A binder to this site on a Bacillales spore coat protein must cover the nonpolar side chains of a mostly helical surface while accommodating the polar and charged groups interspersed among them. The variants below are ranked against that problem, each compared with the incumbent, the best design up to that step. All structures, and all judgments of whether binding improves, weakens or holds, come from computation rather than measurement.

Target sequence: MMEPISTKELDYVTDSMSNEDLIIKQCAVLAASTQQNATHSLCMDIINVHNHHYNTLMQTLHQHVPMAPTQNYN

Starting minibinder, 94 residues: SLEKGIRAILKLIREHNIEYLEVFIKLIGVNPDSELGRRIKKAAEEGDADEFVKALATLEPYPEDLKVLEKAAEIAENDPEQFVKIMRFWYENY

In silico complex, binder last:
Amino acid sequence: MMEPISTKELDYVTDSMSNEDLIIKQCAVLAASTQQNATHSLCMDIINVHNHHYNTLMQTLHQHVPMAPTQNYN
Amino acid sequence: SLEKGIRAILKLIREHNIEYLEVFIKLIGVNPDSELGRRIKKAAEEGDADEFVKALATLEPYPEDLKVLEKAAEIAENDPEQFVKIMRFWYENY
């Protein structure tokens, strides 16, 4: 554990991850339902971009350990 | 061309619903509250197509974002009704 993440920072990161997740899921729904190749291709590219953003946000969260006082948990 | 498609995106958003703009910015991978996001918003709200193109051209070093922009521009140019349906879908569900 290095530094605890503030409640405000945690809310920002988790809200941002939720927004990225929503975009990915809605694109997956559209990709699965569309018969237009251009729309499907666009959805796949959007999914790729936002997967990358989600993973970056996840790394940010992992770099700030939980606010729990113990460090002996693996 | 990419520029022609970008101009079509601006035209369609302004003609149908300017509120699609923020959805478009998010979909291409840009934070709407970033310096770039604000630059794009200002250009579109003012109807400054040249500035809109210039702002989006700064995505050139970011190949994943650029791919999304290129695909969206292609749809806007070649199938504007589909582009508007996509923007409406996202605006209503996001």

In the starting model, binder helix 2 meets target Ile46 and His50, and helix 5 lies along the target from Ala38 to Val49. Binder helix 6 and the loop after it cover the target between Leu22 and Leu30 and also reach its Gln36 and Thr39.

Step 1 introduces I86K in helix 6, and predicted affinity falls. Binder Ile86 rests against target Thr39, whereas the lysine variant cannot be placed on the target with confidence. A likely reason is the cost of taking a charged group out of water at a position that held a branched hydrocarbon. The starting design remains the incumbent.

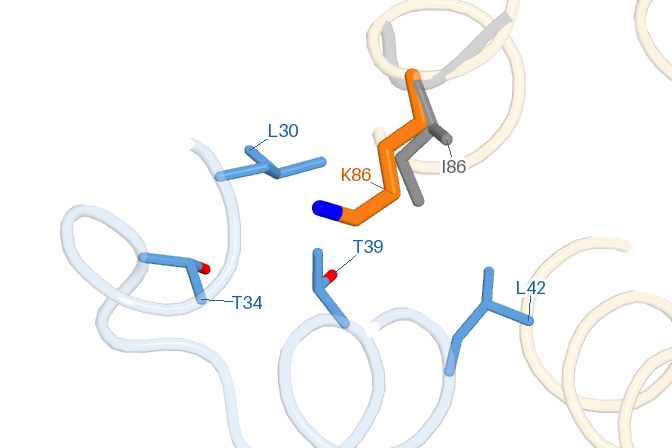
I86K is overlaid on the earlier design's pose, with the old side chain in gray, the new one in orange, and target Leu30, Thr34, Thr39 and Leu42 in blue. Throughout, dashed lines are the polar contacts of just the one model drawn; the text goes by what most predictions agree on, which may be fewer bonds.

Step 2, T58S in helix 4, leaves predicted affinity about the same. Neither threonine nor serine keeps a consistent contact with the target, so the missing methyl group probably has little bearing on the interface. Binder Thr58 stays.

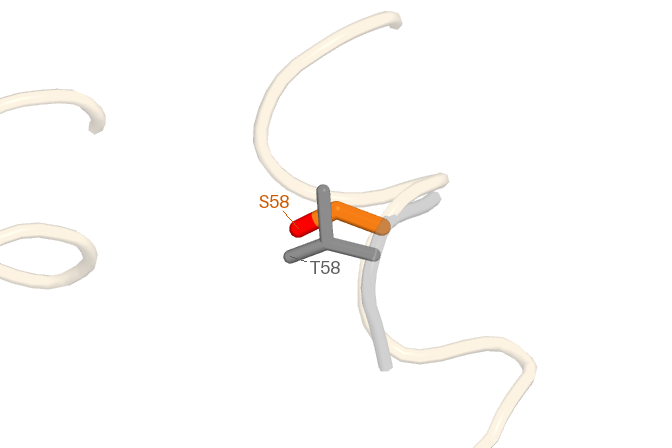
T58S is shown with no target residue near enough to draw.

With W90M in helix 6, step 3 comes out far ahead in the prediction. Binder Trp90 lies against target Ile23, Gln26 and Cys27. Methionine gives up Ile23 but keeps the others, and neighboring binder Phe89 gains contact with target Val29. A slender, flexible side chain may fit here better than a rigid indole, letting the helix settle against the target. This variant becomes the incumbent.

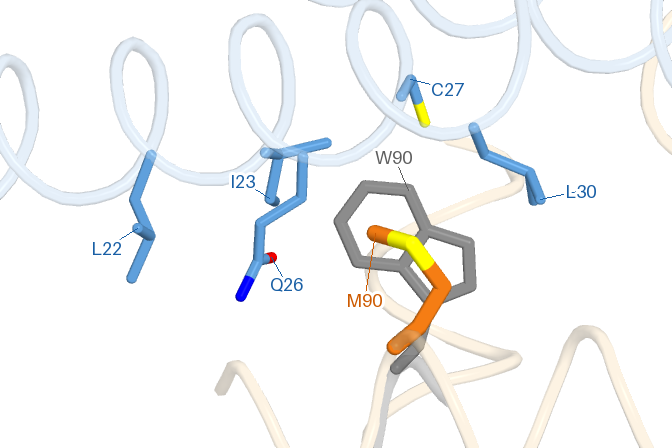
W90M is shown beside target Leu22, Ile23, Gln26, Cys27 and Leu30.

Step 4 makes L27K in helix 2 and comes out behind in the prediction. Like the leucine, binder Lys27 touches target Ile46 and forms a backbone hydrogen bond to His50. It also reaches target Ile23 and Cys27 and hydrogen-bonds to Gln26. Helix 6 gains contacts with target Leu42 and Gln26, but binder Phe89 loses target Val29 and binder Met90 loses target Cys27. The added contacts apparently do not repay placing a charge among nonpolar groups, and leucine is kept.

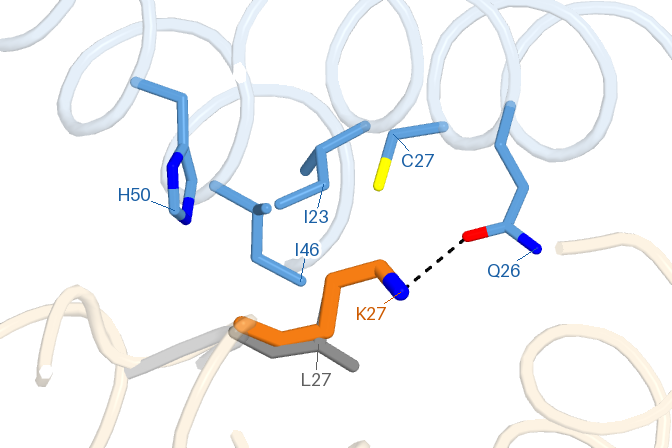
L27K is shown with target Ile23, Gln26, Cys27, Ile46 and His50.

Step 5 combines V68L and K71E in helix 5 with Q82E in helix 6, and the prediction is essentially level. Binder Leu68 adds target Val49 to the valine's contacts with Asp45 and Ile46. Binder Glu71 loses the lysine's hydrogen bond to target Ser41 and replaces its salt bridge to Asp45 with a pairing of like charges, while binder Lys67 takes up a bridge to that aspartate. Binder Glu82 hydrogen-bonds to target Thr39 but no longer to Gln36. Gains and losses may cancel, or each may be small. The incumbent stands.

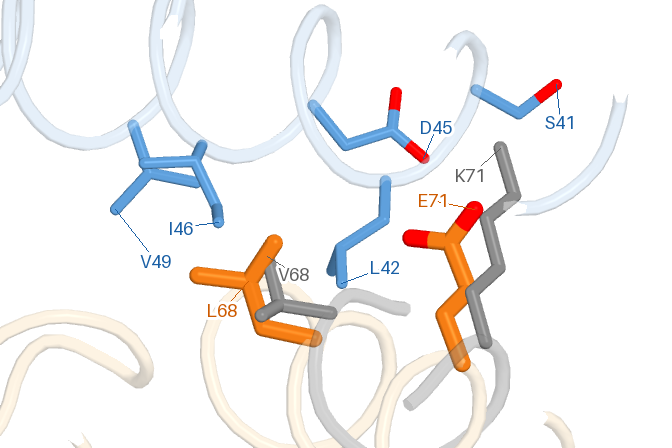
K71E and V68L are shown against target Ser41, Leu42, Asp45, Ile46 and Val49.

Predicted affinity falls sharply in step 6, with I86Y. In the incumbent, binder Ile86 sits against target Leu30 and Thr39, and with tyrosine no reliable bound arrangement emerges. Together with the lysine result, this suggests a confined nonpolar space that accepts neither a charge nor a large ring bearing a hydroxyl. Isoleucine is retained.

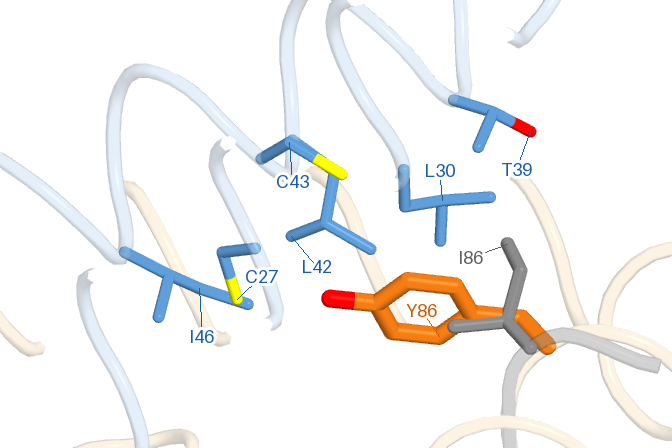
I86Y is shown among target Cys27, Leu30, Thr39, Leu42, Cys43 and Ile46.

Step 7 makes D65E in helix 5, and predicted affinity rises. Binder Asp65 only grazes target Val49, whereas glutamate lies against it and hydrogen-bonds to target His53. Binder Glu64 also gains a hydrogen bond to target Asn48. Since the charge is unchanged, the benefit plausibly comes from reach: the extra methylene offers nonpolar surface to the valine and carries the carboxylate to the histidine. D65E joins W90M in the incumbent.

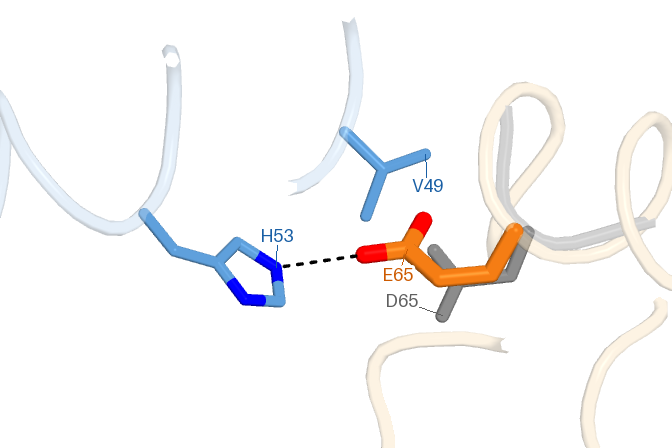
D65E is shown next to target Val49 and His53.

Step 8 brings together K71E and A72F in helix 5 and Y94Q at the C terminus, and comes out ahead in the prediction. Binder Ala72 scarcely reaches target Leu42, while phenylalanine covers both Leu42 and Ile46. Binder Glu71 keeps a hydrogen bond to target Ser41 and adds one to the Leu42 backbone, but sits near the like charge of Asp45, whose salt bridge again passes to binder Lys67. Binder Gln94 largely gives up the tyrosine's contact with target Leu22 and Ile23, and binder Glu64 gains a hydrogen bond to target His52. Added nonpolar burial by the phenylalanine is a reasonable explanation, but no variant isolates it. All three substitutions are carried forward.

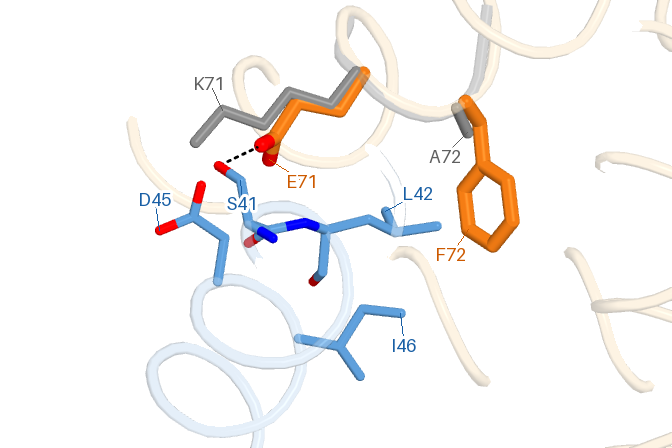
K71E and A72F are shown with target Ser41, Leu42, Asp45 and Ile46.

L27R, in step 9, comes out far behind in the prediction. Binder Leu27 provides contact with target Ile46 and a backbone hydrogen bond to His50, while the arginine variant has no dependable placement. As with lysine here, a long cationic side chain seems poorly matched to the largely nonpolar surroundings. The incumbent is unchanged.

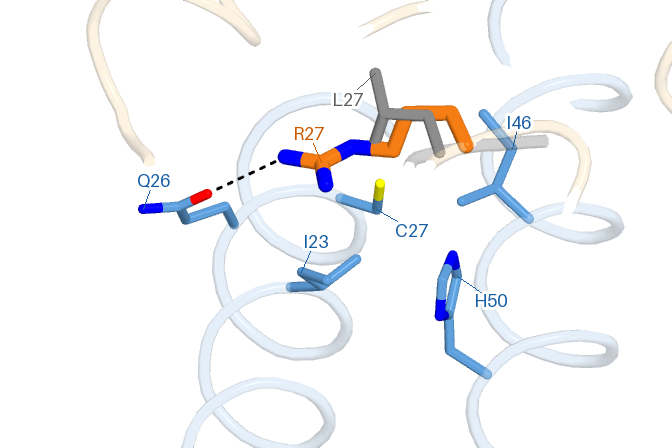
L27R is shown near target Ile23, Gln26, Cys27, Ile46 and His50.

Step 10 takes Q82E alone, and predicted affinity holds roughly steady. Binder Gln82 hydrogen-bonds to target Gln36 and Thr39. Glutamate keeps the bond to Thr39 and still leans on Gln36, which suggests that the hydrogen bond to Gln36 is dispensable. The substitution is not adopted.

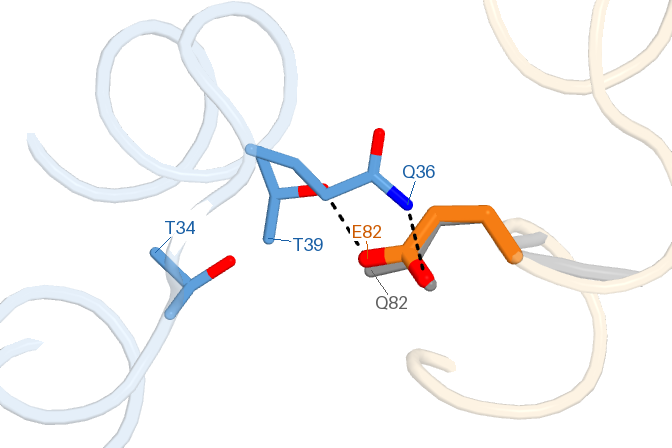
Q82E is shown with target Thr34, Gln36 and Thr39.

Step 11, I75L in helix 5, is about even with the incumbent in the prediction. Binder Ile75 contacts target Ala38 and Leu42. Leucine only brushes Leu42, and binder Ile86 loses its own contact with that target residue. These losses have no evident cost, so the contacts alone do not explain the result. Isoleucine stays.

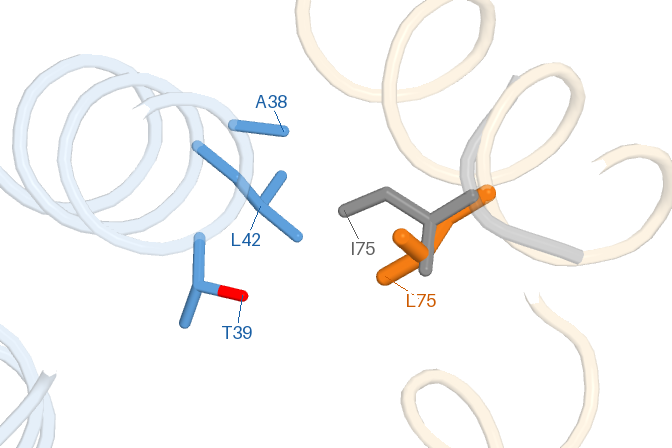
I75L is shown beside target Ala38, Thr39 and Leu42.

With K26T in helix 2, step 12 leaves predicted affinity much as it was. Binder residue 26 hydrogen-bonds to target His50 through its backbone, which threonine supplies just as lysine does. That probably accounts for the tolerance, and the incumbent keeps lysine.

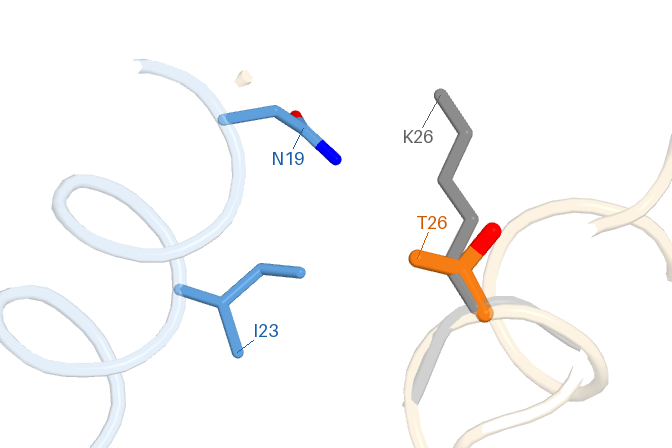
K26T is shown with target Asn19 and Ile23.

Step 13 makes I75V, with no appreciable change in predicted affinity. The shorter valine makes only glancing contact with target Ala38 and Leu42, and binder Ile86 again loses target Leu42. Read alongside I75L, this implies that a snug fit at binder position 75 matters little among these aliphatic residues. The variant is set aside.

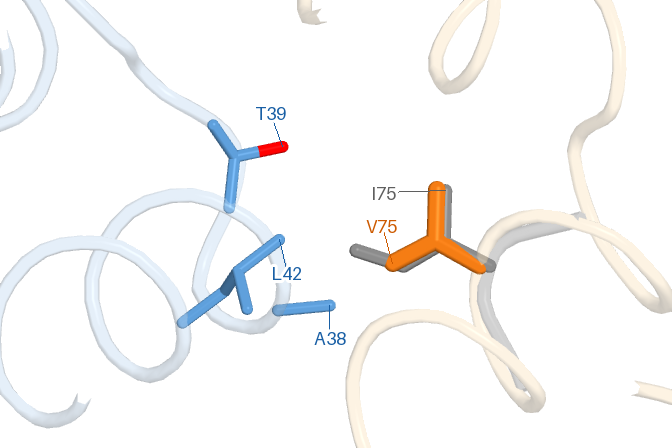
I75V is shown facing target Ala38, Thr39 and Leu42.

Step 14 combines E35P in helix 3, E64K in helix 5 and M87I in helix 6, and roughly ties in the prediction. Binder positions 35 and 87 have no persistent target contact before or after. At binder position 64, a hydrogen bond to target His52 gives way to contact with Asn48. Tolerance of this charge reversal suggests that the bond is not essential, although the other substitutions could mask an effect. None is kept.

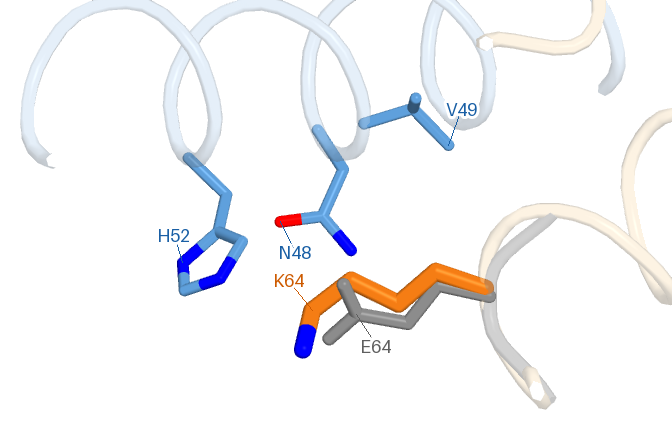
E64K is shown with target Asn48, Val49 and His52.

Predicted affinity is about unchanged by step 15, N31W in a binder loop. The asparagine hydrogen-bonds to target Tyr12, whereas tryptophan lies against target Ser16 and Leu57. A polar interaction appears to be traded for surface contact of similar worth, and binder Asn31 remains.

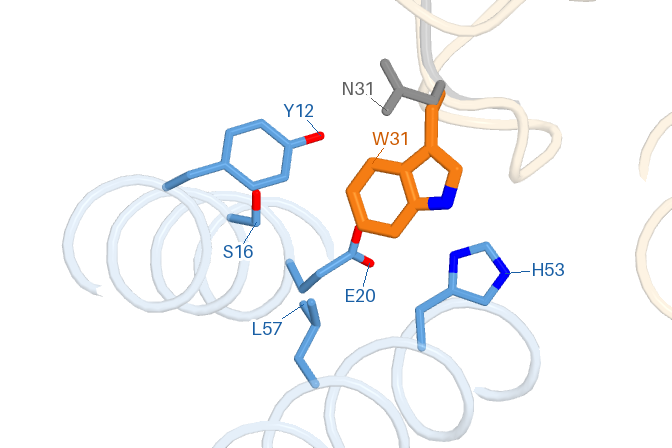
N31W is shown among target Tyr12, Ser16, Glu20, His53 and Leu57.

Step 16 introduces L27Y, F72W and Q82T, and predicted affinity falls steeply. In the incumbent, binder Leu27 and Phe72 both meet target Ile46, and binder Gln82 bonds to target Gln36 and Thr39. The variant yields no trustworthy model of the complex. Enlarging both side chains around the same isoleucine may crowd the interface, and threonine may be too short to replace the glutamine, but the loss cannot be assigned to any one substitution. The incumbent stands.

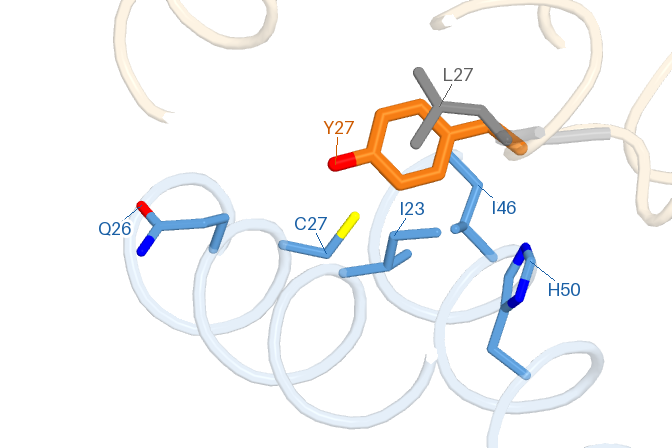
L27Y is overlaid on the earlier design's pose, with target Ile23, Gln26, Cys27, Ile46 and His50.

Step 17, E65H, comes out about level in the prediction and is not adopted. Binder His65 keeps the contact with target Val49 but lacks the hydrogen bond to His53, and binder Glu64 loses its bond to target His52. This refines the reading of step 7: glutamate and histidine both reach the valine that aspartate hardly meets, so that contact may matter more than the charge or the hydrogen bond.

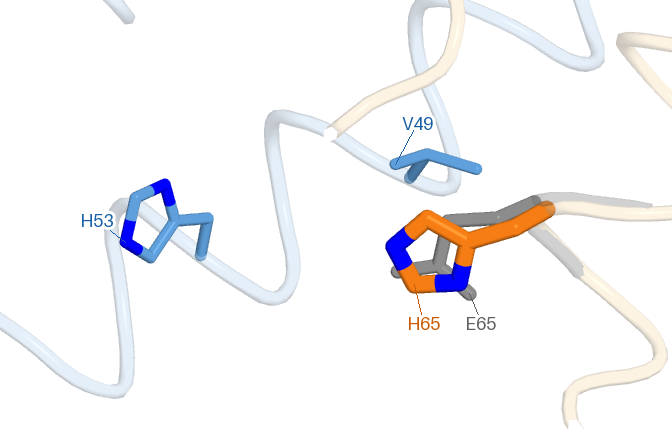
E65H is shown next to target Val49 and His53.

The best design overall is the incumbent from step 8, carrying D65E, K71E, A72F, W90M and Y94Q. It comes out far ahead of the starting design in the prediction, and its interface is modelled with confidence.

Final sequence: SLEKGIRAILKLIREHNIEYLEVFIKLIGVNPDSELGRRIKKAAEEGDADEFVKALATLEPYPEELKVLEEFAEIAENDPEQFVKIMRFMYENQ

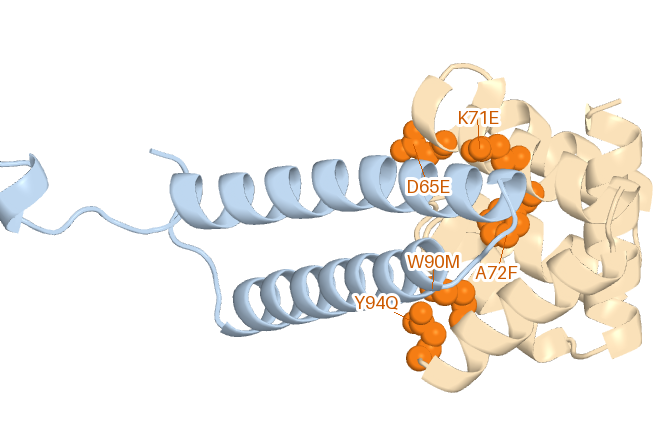
The final complex is shown with the target in pale blue, the binder in pale orange, and the side chains that differ from the start as orange spheres.

For this target, the predictions favor a nonpolar core with carefully sized side chains. Binder position 27 is best served by leucine against target Ile46, and position 86 by isoleucine against target Leu30, Thr39 and Leu42. At binder position 90, flexible methionine is much preferred to tryptophan over target Gln26 and Cys27, with binder Phe89 alongside. Binder position 65 favors a side chain long enough to lie on target Val49, such as glutamate or histidine. Phenylalanine at binder position 72, covering target Leu42 and Ile46, belongs to a favored combination, although its separate contribution is unknown.

Around this core the predictions allow more latitude. Binder positions 26, 31, 75 and 82 accept the single substitutions tried, and target Asp45 can take its salt bridge from a binder lysine at either 67 or 71. What they disfavor is positive charge at binder positions 27 and 86, tyrosine at 86, tryptophan at 90, and the combination of larger aromatics at 27 and 72 with threonine at 82.